Researcher: Which surface does this antibody Fv cover on its target, the hypervirulence associated protein TUDOR domain-containing protein from Dikarya?

Target sequence: MSSPKYMEGQKVEYHPIGGEHSSRTSTSTGKIIRVITEPDAAGSARVTVNASPHDPRYEIENDNTGKRSAVKEDNIERAIE

Starting Fv: VH: EVQLQESGPSLVKPSQTLSLTCSVTGDSIKDSDWSWIRKFPGNKLEYMGYIDDEDITNYHPSLKSRISITRDTSKNQYYLQLNSVTTEDTATYYCARGEPYYWGQGTSVTVSS VL: DIVLTQSPATLSVTPGDSVSLSCRASQSISKDLHWYQQKSHESPRLLIKYAYLRESGIPSRFSGSGSGTDFTLSINSVETEDFGMYFCQQDKQLPLTFGGGTKLEIK

Folding the sequences together gives this model.
């Protein structure tokens, strides 16, 4: 059983927008507010994300805008704190 | 540093429309959620609604039929319109950025004949 | 709507006392609970985000805890500048809602 790679409170560099990885130039920084491991509403728009323990979502508050979005682990480039 | 300043009338008559302006400095309004909150006599706070970076709005259900929040990014301002006011709309009105983390100074509005 | 119930309504204390302020949600809001301070004739000031994250510039005597439905704001060794109103606010579910407030006043 794998556990989530990132945890609440970590500062990260991440891609808040885009589905595929071809949009690598649009990174931002933010703080992980919540690690989501089951289906739940997330982000400022309260959209349901279909998370599981093996496919978690990370709800991140953007440092510049204050908006929240939930992203897949692959959308996080690195922890920066 | 982001600063928000409310402006508008301090006295509005019942059945009229309350119109307030929030002037924002220190950041662009293009990229965040911008909201209005009011504080009634007796210290009760009500979140009225917001406008986001795509001009999508979300309003408190009790106000949905008479509230409008709009923005003008060229002026770095956003606005509240509240139609058909009654004395129960007497409050201090705040603009705020986020959910709602950073608040303006507030402007007192009295609705009276 | 999610109802936030703050207790007590009023706390009368002497500077130097330590206090705890309660906020209870009518349903689980995870950690989506924020604390504000509002002094007389001022706008609210954010103290704590997401139950426990102290905002930049907020003294370390302020701390927050809790998850789910029960949340606490603690002030260790109250200072004279701390007197005023304290509000909790949730952003788990729309519409965003506030608690009724706790007034911290000098004994």
């Amino acid at each position: 059983m794998s556990s989530p790679k990132y945890m609440e409170g970590q500062k990260v560099e991440y891609h808040p927008i885009g589905g595929e990885h071809s949009s690598r130039t649009s990174t931002s920084t933010g703080k992980i507010i919540r690690v989501i491991t089951e289906p739940d509403a997330a982000g400022s728009a309260r959209v349901t994300v279909n998370a599981s323990p093996h496919d978690p979502r990370y709800e991140i508050e953007n440092d510049n805008t204050g908006k929240r979005s939930a992203v897949k682990e692959d959308n996080i480039e690195r922890a920066i704190e | 540093e982001v600063q928000l300043q409310e402006s508008g009338p301090s006295l509005v008559k019942p059945s009229q429309t309350l119109s307030l302006t929030c002037s924002v400095t220190g950041d662009s309004i293009k990229d965040s959620d911008w909201s209005w909150i009011r504080k009634f006599p007796g210290n009760k706070l009500e979140y009225m609604g917001y406008i986001d970076d795509e001009d999508i709005t979300n309003y408190h259900p009790s106000l949905k039929s008479r509230i409008s929040i709009t923005r003008d990014t060229s002026k770095n301002q956003y606005y509240l319109q509240l139609n058909s006011v009654t004395t129960e709309d007497t409050a201090t009105y705040y603009c705020a950025r986020g959910e709602p983390y950073y608040w303006g100074q507030g402007t007192s509005v009295t609705v009276s004949s | 709507d999610i109802v936030l119930t703050q207790s007590p309504a009023t706390l009368s204390v002497t500077p130097g006392d330590s206090v705890s302020l309660s906020c209870r949600a009518s349903q689980s809001i995870s950690k989506d609970l924020h604390w504000y301070q509002q002094k007389s004739h001022e706008s609210p000031r954010l103290l704590i985000k997401y139950a426990y994250l102290r905002e930049s510039g907020i003294p370390s005597r302020f701390s927050g805890s809790g998850s789910g439905t029960d949340f606490t704001l603690s002030i260790n060794s109250v200072e004279t500048e701390d007197f005023g109103m304290y509000f909790c606010q949730q952003d788990k579910q729309l519409p965003l809602t506030f608690g009724g407030g706790t007034k911290l006043e000098i004994k």

Modeller: It covers a highly charged patch of strands and loops. The target presents basic R46, K67 and R68, acidic E8, D40 and E61, and hydrophobic I33. Numbering runs sequentially along each chain rather than by an antibody scheme. Every structure and binding effect here is computed, not measured.

Researcher: What happens with light-chain L94I/L96I?

Modeller: L94 rests against target R46, which L96 only grazes. The design ranks about level with the start, which remains the running best. The isoleucines make the same contacts, so this spot seems indifferent to their branching.

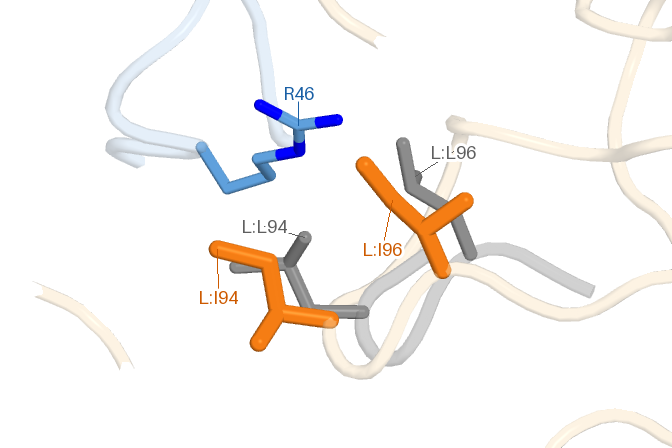
Light-chain L94I/L96I beside target R46, with old side chains gray, new ones orange and target residues blue. Dashes in these pictures mark polar contacts in a single prediction; the discussion ignores those that don't recur across predictions.

Researcher: And heavy-chain Y101N with light-chain L94D?

Modeller: Y101 hydrogen-bonds to target E61, and L94 lies against target R46. This is a far poorer predicted binder. No reliable pose emerges, so contacts cannot explain the drop or show which swap is responsible.

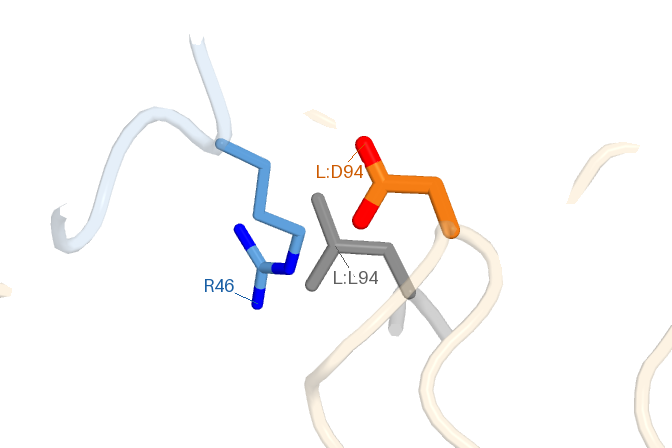
Light-chain L94D with target R46.

Researcher: What about light-chain S30R/L53E?

Modeller: S30 just brushes target R34, and L53 skims target K31 and I33. The design ranks better and becomes the running best. E53 forms a salt bridge with target K31, while R30 lies against target R34 despite their like charges. Light-chain K92 loses both its bridge to target D40 and its closeness to target R34. The new charge pair may help, but this design doesn't separate the swaps.

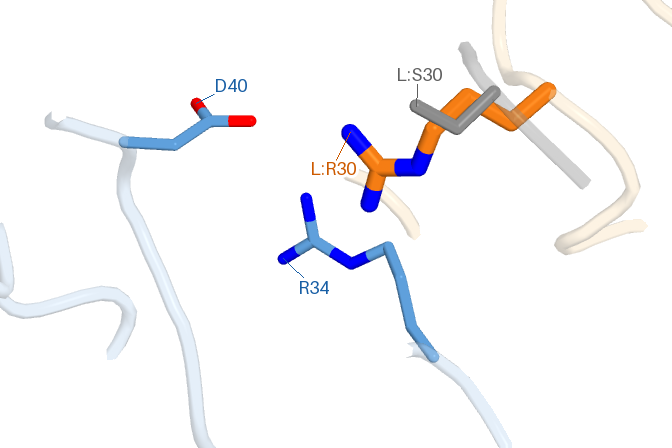
Light-chain S30R with target R34 and D40.

Researcher: From there, what does light-chain Y50I do?

Modeller: Y50 sits against target I33 and E61 and hydrogen-bonds to the latter. The swap ranks worse. Isoleucine holds on to I33 alone, probably lacking the reach and polar tip to engage E61.

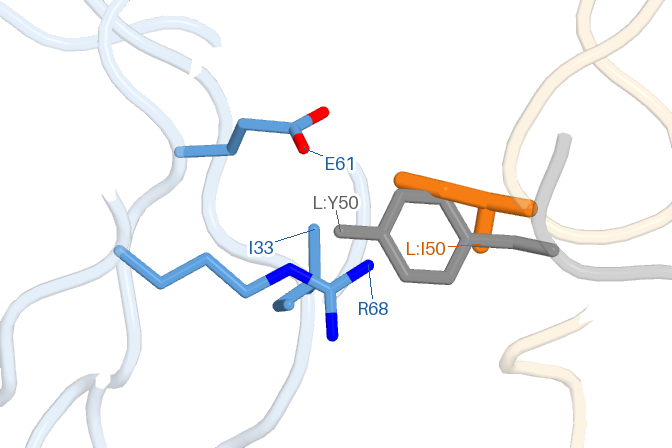
Light-chain Y50I with target I33, E61 and R68.

Researcher: How about heavy-chain Y101L with light-chain Y50F?

Modeller: Both tyrosines touch target E61 and hydrogen-bond to it. The result is a poorer predicted binder. F50 lies against target I33, E61 and R68, while L101 has no lasting contact. Removing the hydroxyls that serve E61's carboxylate is a plausible cost, though each swap's share is unclear.

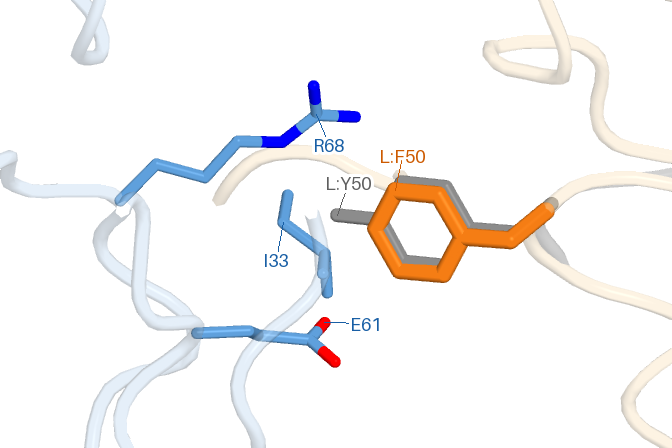
Light-chain Y50F with target I33, E61 and R68.

Researcher: And heavy-chain S32N with light-chain D91S?

Modeller: S32 touches target T65. D91 makes a salt bridge with target R68 and backbone hydrogen bonds to target R46 and R68. This design ranks worse. N32 bonds to the backbone of T65 and touches target K67, but S91 keeps only the bond to R46. Losing the acid beside R68 may outweigh those gains, although heavy-chain hydrogen bonds elsewhere also disappear.

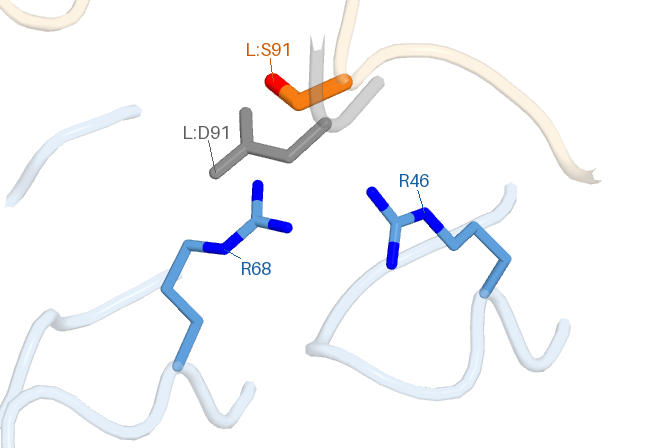
Light-chain D91S with target R46 and R68.

Researcher: What does heavy-chain E99S do?

Modeller: E99, in CDR-H3, hydrogen-bonds to target S44 and pairs with target R46. The swap gives a better predicted binder and a new running best. S99 merely grazes target R68. Elsewhere, light-chain Y52 bonds to target E8, light-chain Y50 meets R68, and heavy-chain S32 bonds to the backbone of target T65. However, heavy-chain Y101 leaves target E61, and light-chain D32 loses its bridge to R68. A small residue may let the loops settle differently, but the contacts don't clearly explain the gain.

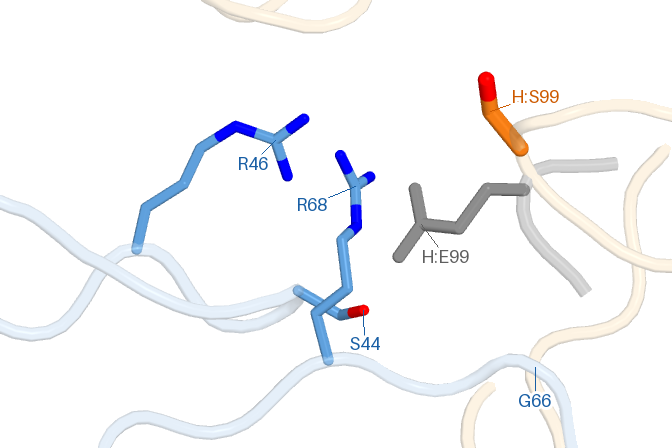
Heavy-chain E99S with target S44, R46, G66 and R68.

Researcher: And light-chain K49H?

Modeller: K49 is a framework residue salt-bridged to target E61. The design ranks far worse. Histidine scarcely reaches E61. Being shorter and mostly uncharged, it probably cannot replace lysine as that acid's partner.

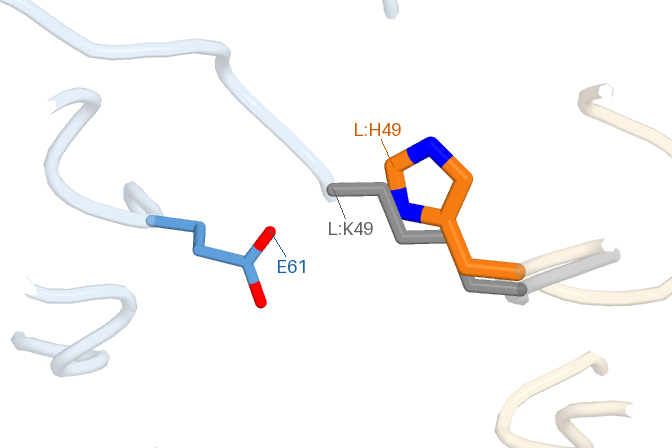
Light-chain K49H with target E61.

Researcher: What about heavy-chain D31Y with light-chain D91L?

Modeller: D31 skims target T65 and K67, while D91 pairs with target R68 and makes a backbone hydrogen bond to target R46. Predicted binding is far poorer, and the pose is too uncertain to read contacts from. Leucine cannot balance an arginine's charge, a possible cause, but the tyrosine may contribute too.

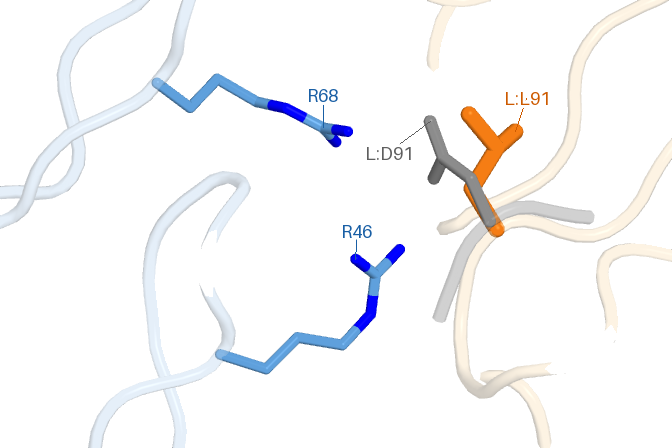
Light-chain D91L, laid onto the earlier design's pose, with target R46 and R68.

Researcher: What if light-chain R30S restores the original serine?

Modeller: In the running best, R30 lies against target R34 and also bridges to target D40. The ranking is essentially unchanged, so R30 stays. Serine hardly touches R34, but light-chain K31 gains contact with target I33, and light-chain D32 pairs with target R68 again, perhaps compensating. This hints that light-chain L53E mattered more in the earlier pair.

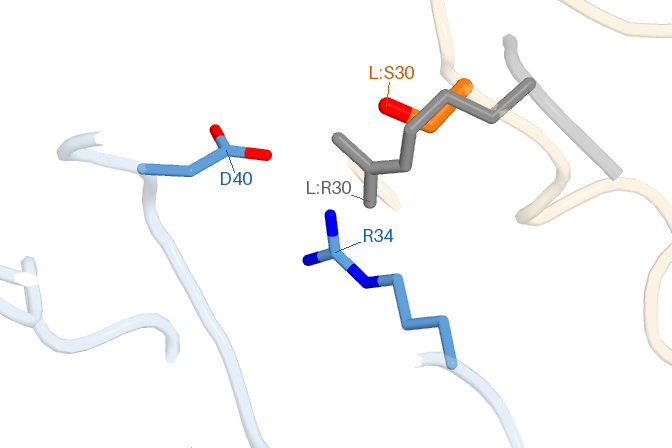
Light-chain R30S with target R34 and D40.

Researcher: And heavy-chain D53E with light-chain E53M?

Modeller: The heavy-chain aspartate pairs with target K67, and the light-chain glutamate with target K31. This design ranks better and takes over as the running best. The new heavy-chain glutamate keeps the K67 bridge, while methionine lies across target K31 and I33. Light-chain K49 and Y52 also settle against target E61 and E8, respectively. Methionine's long, flexible chain may suit the isoleucine and the lysine's hydrocarbon stem, though neither swap is tested alone.

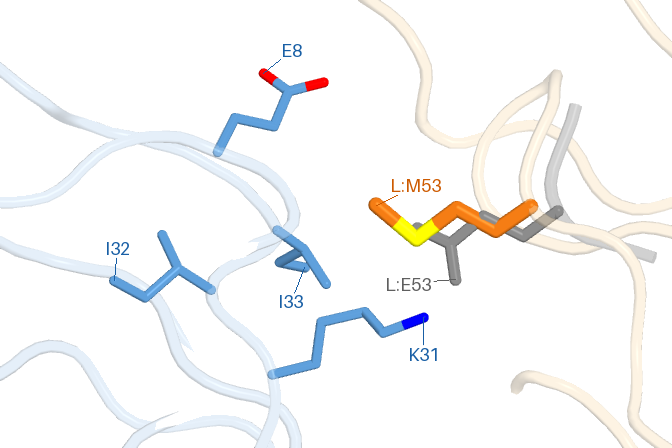
Light-chain E53M with target E8, K31, I32 and I33.

Researcher: How does heavy-chain D31G with light-chain R30K fare?

Modeller: D31 brushes target T65 and K67, and R30 touches target R34 while pairing with target D40. The design ranks far worse. Glycine makes no steady contact. K30 keeps the D40 bridge and stays near R34's positive charge without resting against it, and light-chain K92 now sits near both target residues. Crowded positive charges or a looser heavy-chain loop could be responsible.

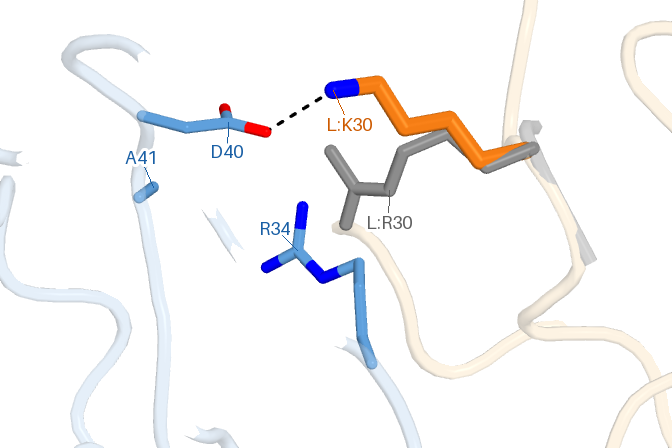
Light-chain R30K with target R34, D40 and A41.

Researcher: And light-chain Y50A?

Modeller: Y50 now lies against target I33, E61 and R68, hydrogen-bonding to E61 and R68. Alanine makes a far poorer predicted binder. Only the I33 contact survives, suggesting that the ring and hydroxyl are needed to span this patch.

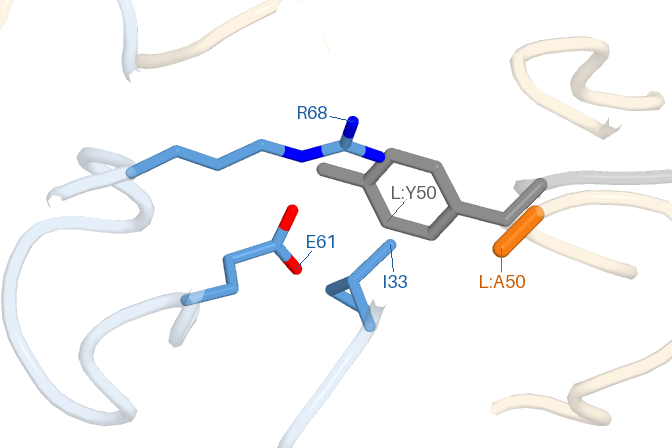
Light-chain Y50A with target I33, E61 and R68.

Researcher: What about heavy-chain Y50L with light-chain Y50H?

Modeller: The heavy-chain tyrosine grazes target S44 and R46, while the light-chain one spans target I33, E61 and R68. Together the swaps rank worse. Leucine has no persistent contact. Histidine keeps I33 and E61, hydrogen bond included, but loses R68. Its smaller ring may fall short, although the heavy-chain swap could also matter.

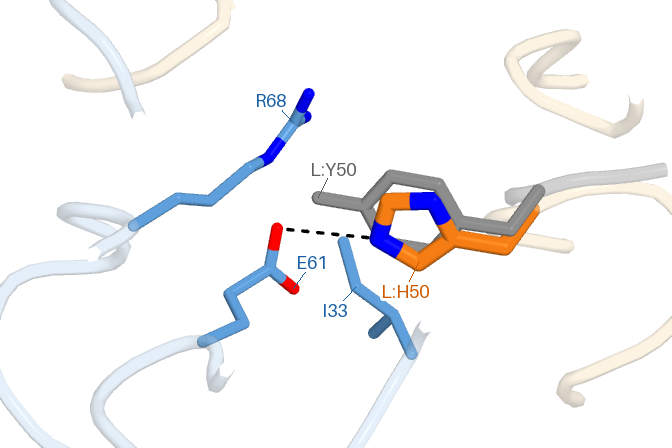
Light-chain Y50H with target I33, E61 and R68.

Researcher: And heavy-chain D31K with light-chain R30E?

Modeller: D31 sits at the fringe of target T65 and K67, and R30 engages target R34 and D40. This one ranks far worse. The new lysine touches T65, and E30 bridges to R34 but lies close to acidic D40. Reversing the charge seems to trade one repulsion for another, and a lysine near K67 may add to the cost.

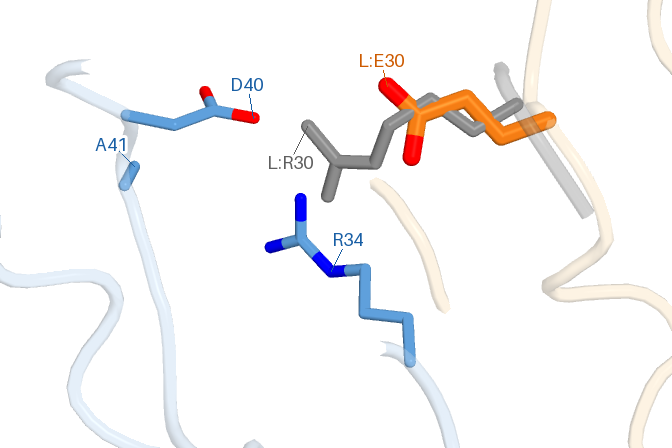
Light-chain R30E with target R34, D40 and A41.

Researcher: What happens with heavy-chain S99R and light-chain R30T?

Modeller: S99 only brushes target R68, while R30 contacts target R34 and D40. The design is a far poorer predicted binder. T30 makes no steady contact. R99 rests on target S44 and bonds to its backbone, but sits close to target R46 and R68. Repulsion there is the likelier cause, since serine is tolerated at light-chain position 30.

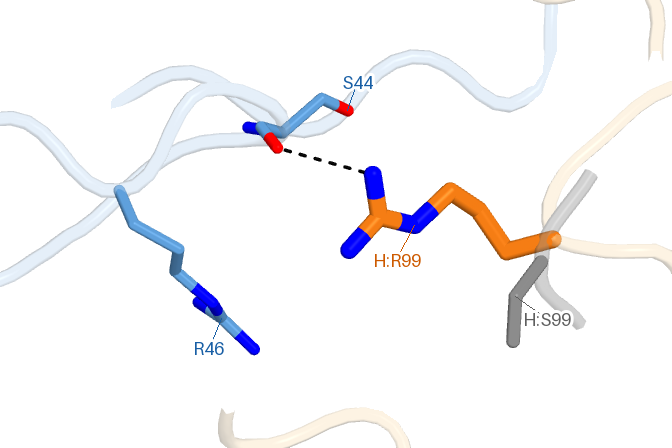
Heavy-chain S99R with target S44 and R46.

Researcher: Which design comes out best overall?

Modeller: The one carrying heavy-chain D53E/E99S and light-chain S30R/L53M. It ranks far better than the start, and its interface is predicted with confidence.

Its sequence: VH: EVQLQESGPSLVKPSQTLSLTCSVTGDSIKDSDWSWIRKFPGNKLEYMGYIDEEDITNYHPSLKSRISITRDTSKNQYYLQLNSVTTEDTATYYCARGSPYYWGQGTSVTVSS VL: DIVLTQSPATLSVTPGDSVSLSCRASQSIRKDLHWYQQKSHESPRLLIKYAYMRESGIPSRFSGSGSGTDFTLSINSVETEDFGMYFCQQDKQLPLTFGGGTKLEIK

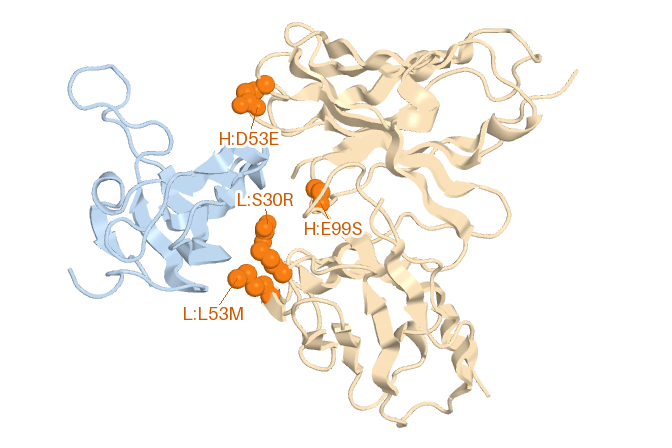
The whole final complex, with the target pale blue, the binder pale orange and side chains that differ from the start as orange spheres.

Researcher: So what does this target want from a binder?

Modeller: The predictions favor lysine at light-chain 49 to pair with target E61, and tyrosine at light-chain 50 to span target I33, E61 and R68. Single swaps support both. Paired swaps point, less firmly, to aspartate at light-chain 91 for target R68 and methionine at light-chain 53 over target K31 and I33. In the best design, acids at heavy-chain 33 and 53 meet target K67. At heavy-chain 99, small, neutral serine is preferred even to a salt-bridging glutamate.

The predictions argue against shrinking light-chain Y50 or removing its hydroxyl, neutralizing light-chain K49 or D91, and placing positive charge beside target R46 and R68. Light-chain 30 accepts arginine or serine. Heavy-chain D31 is safest kept despite its faint contacts: every design replacing it ranks far worse, though always alongside another swap.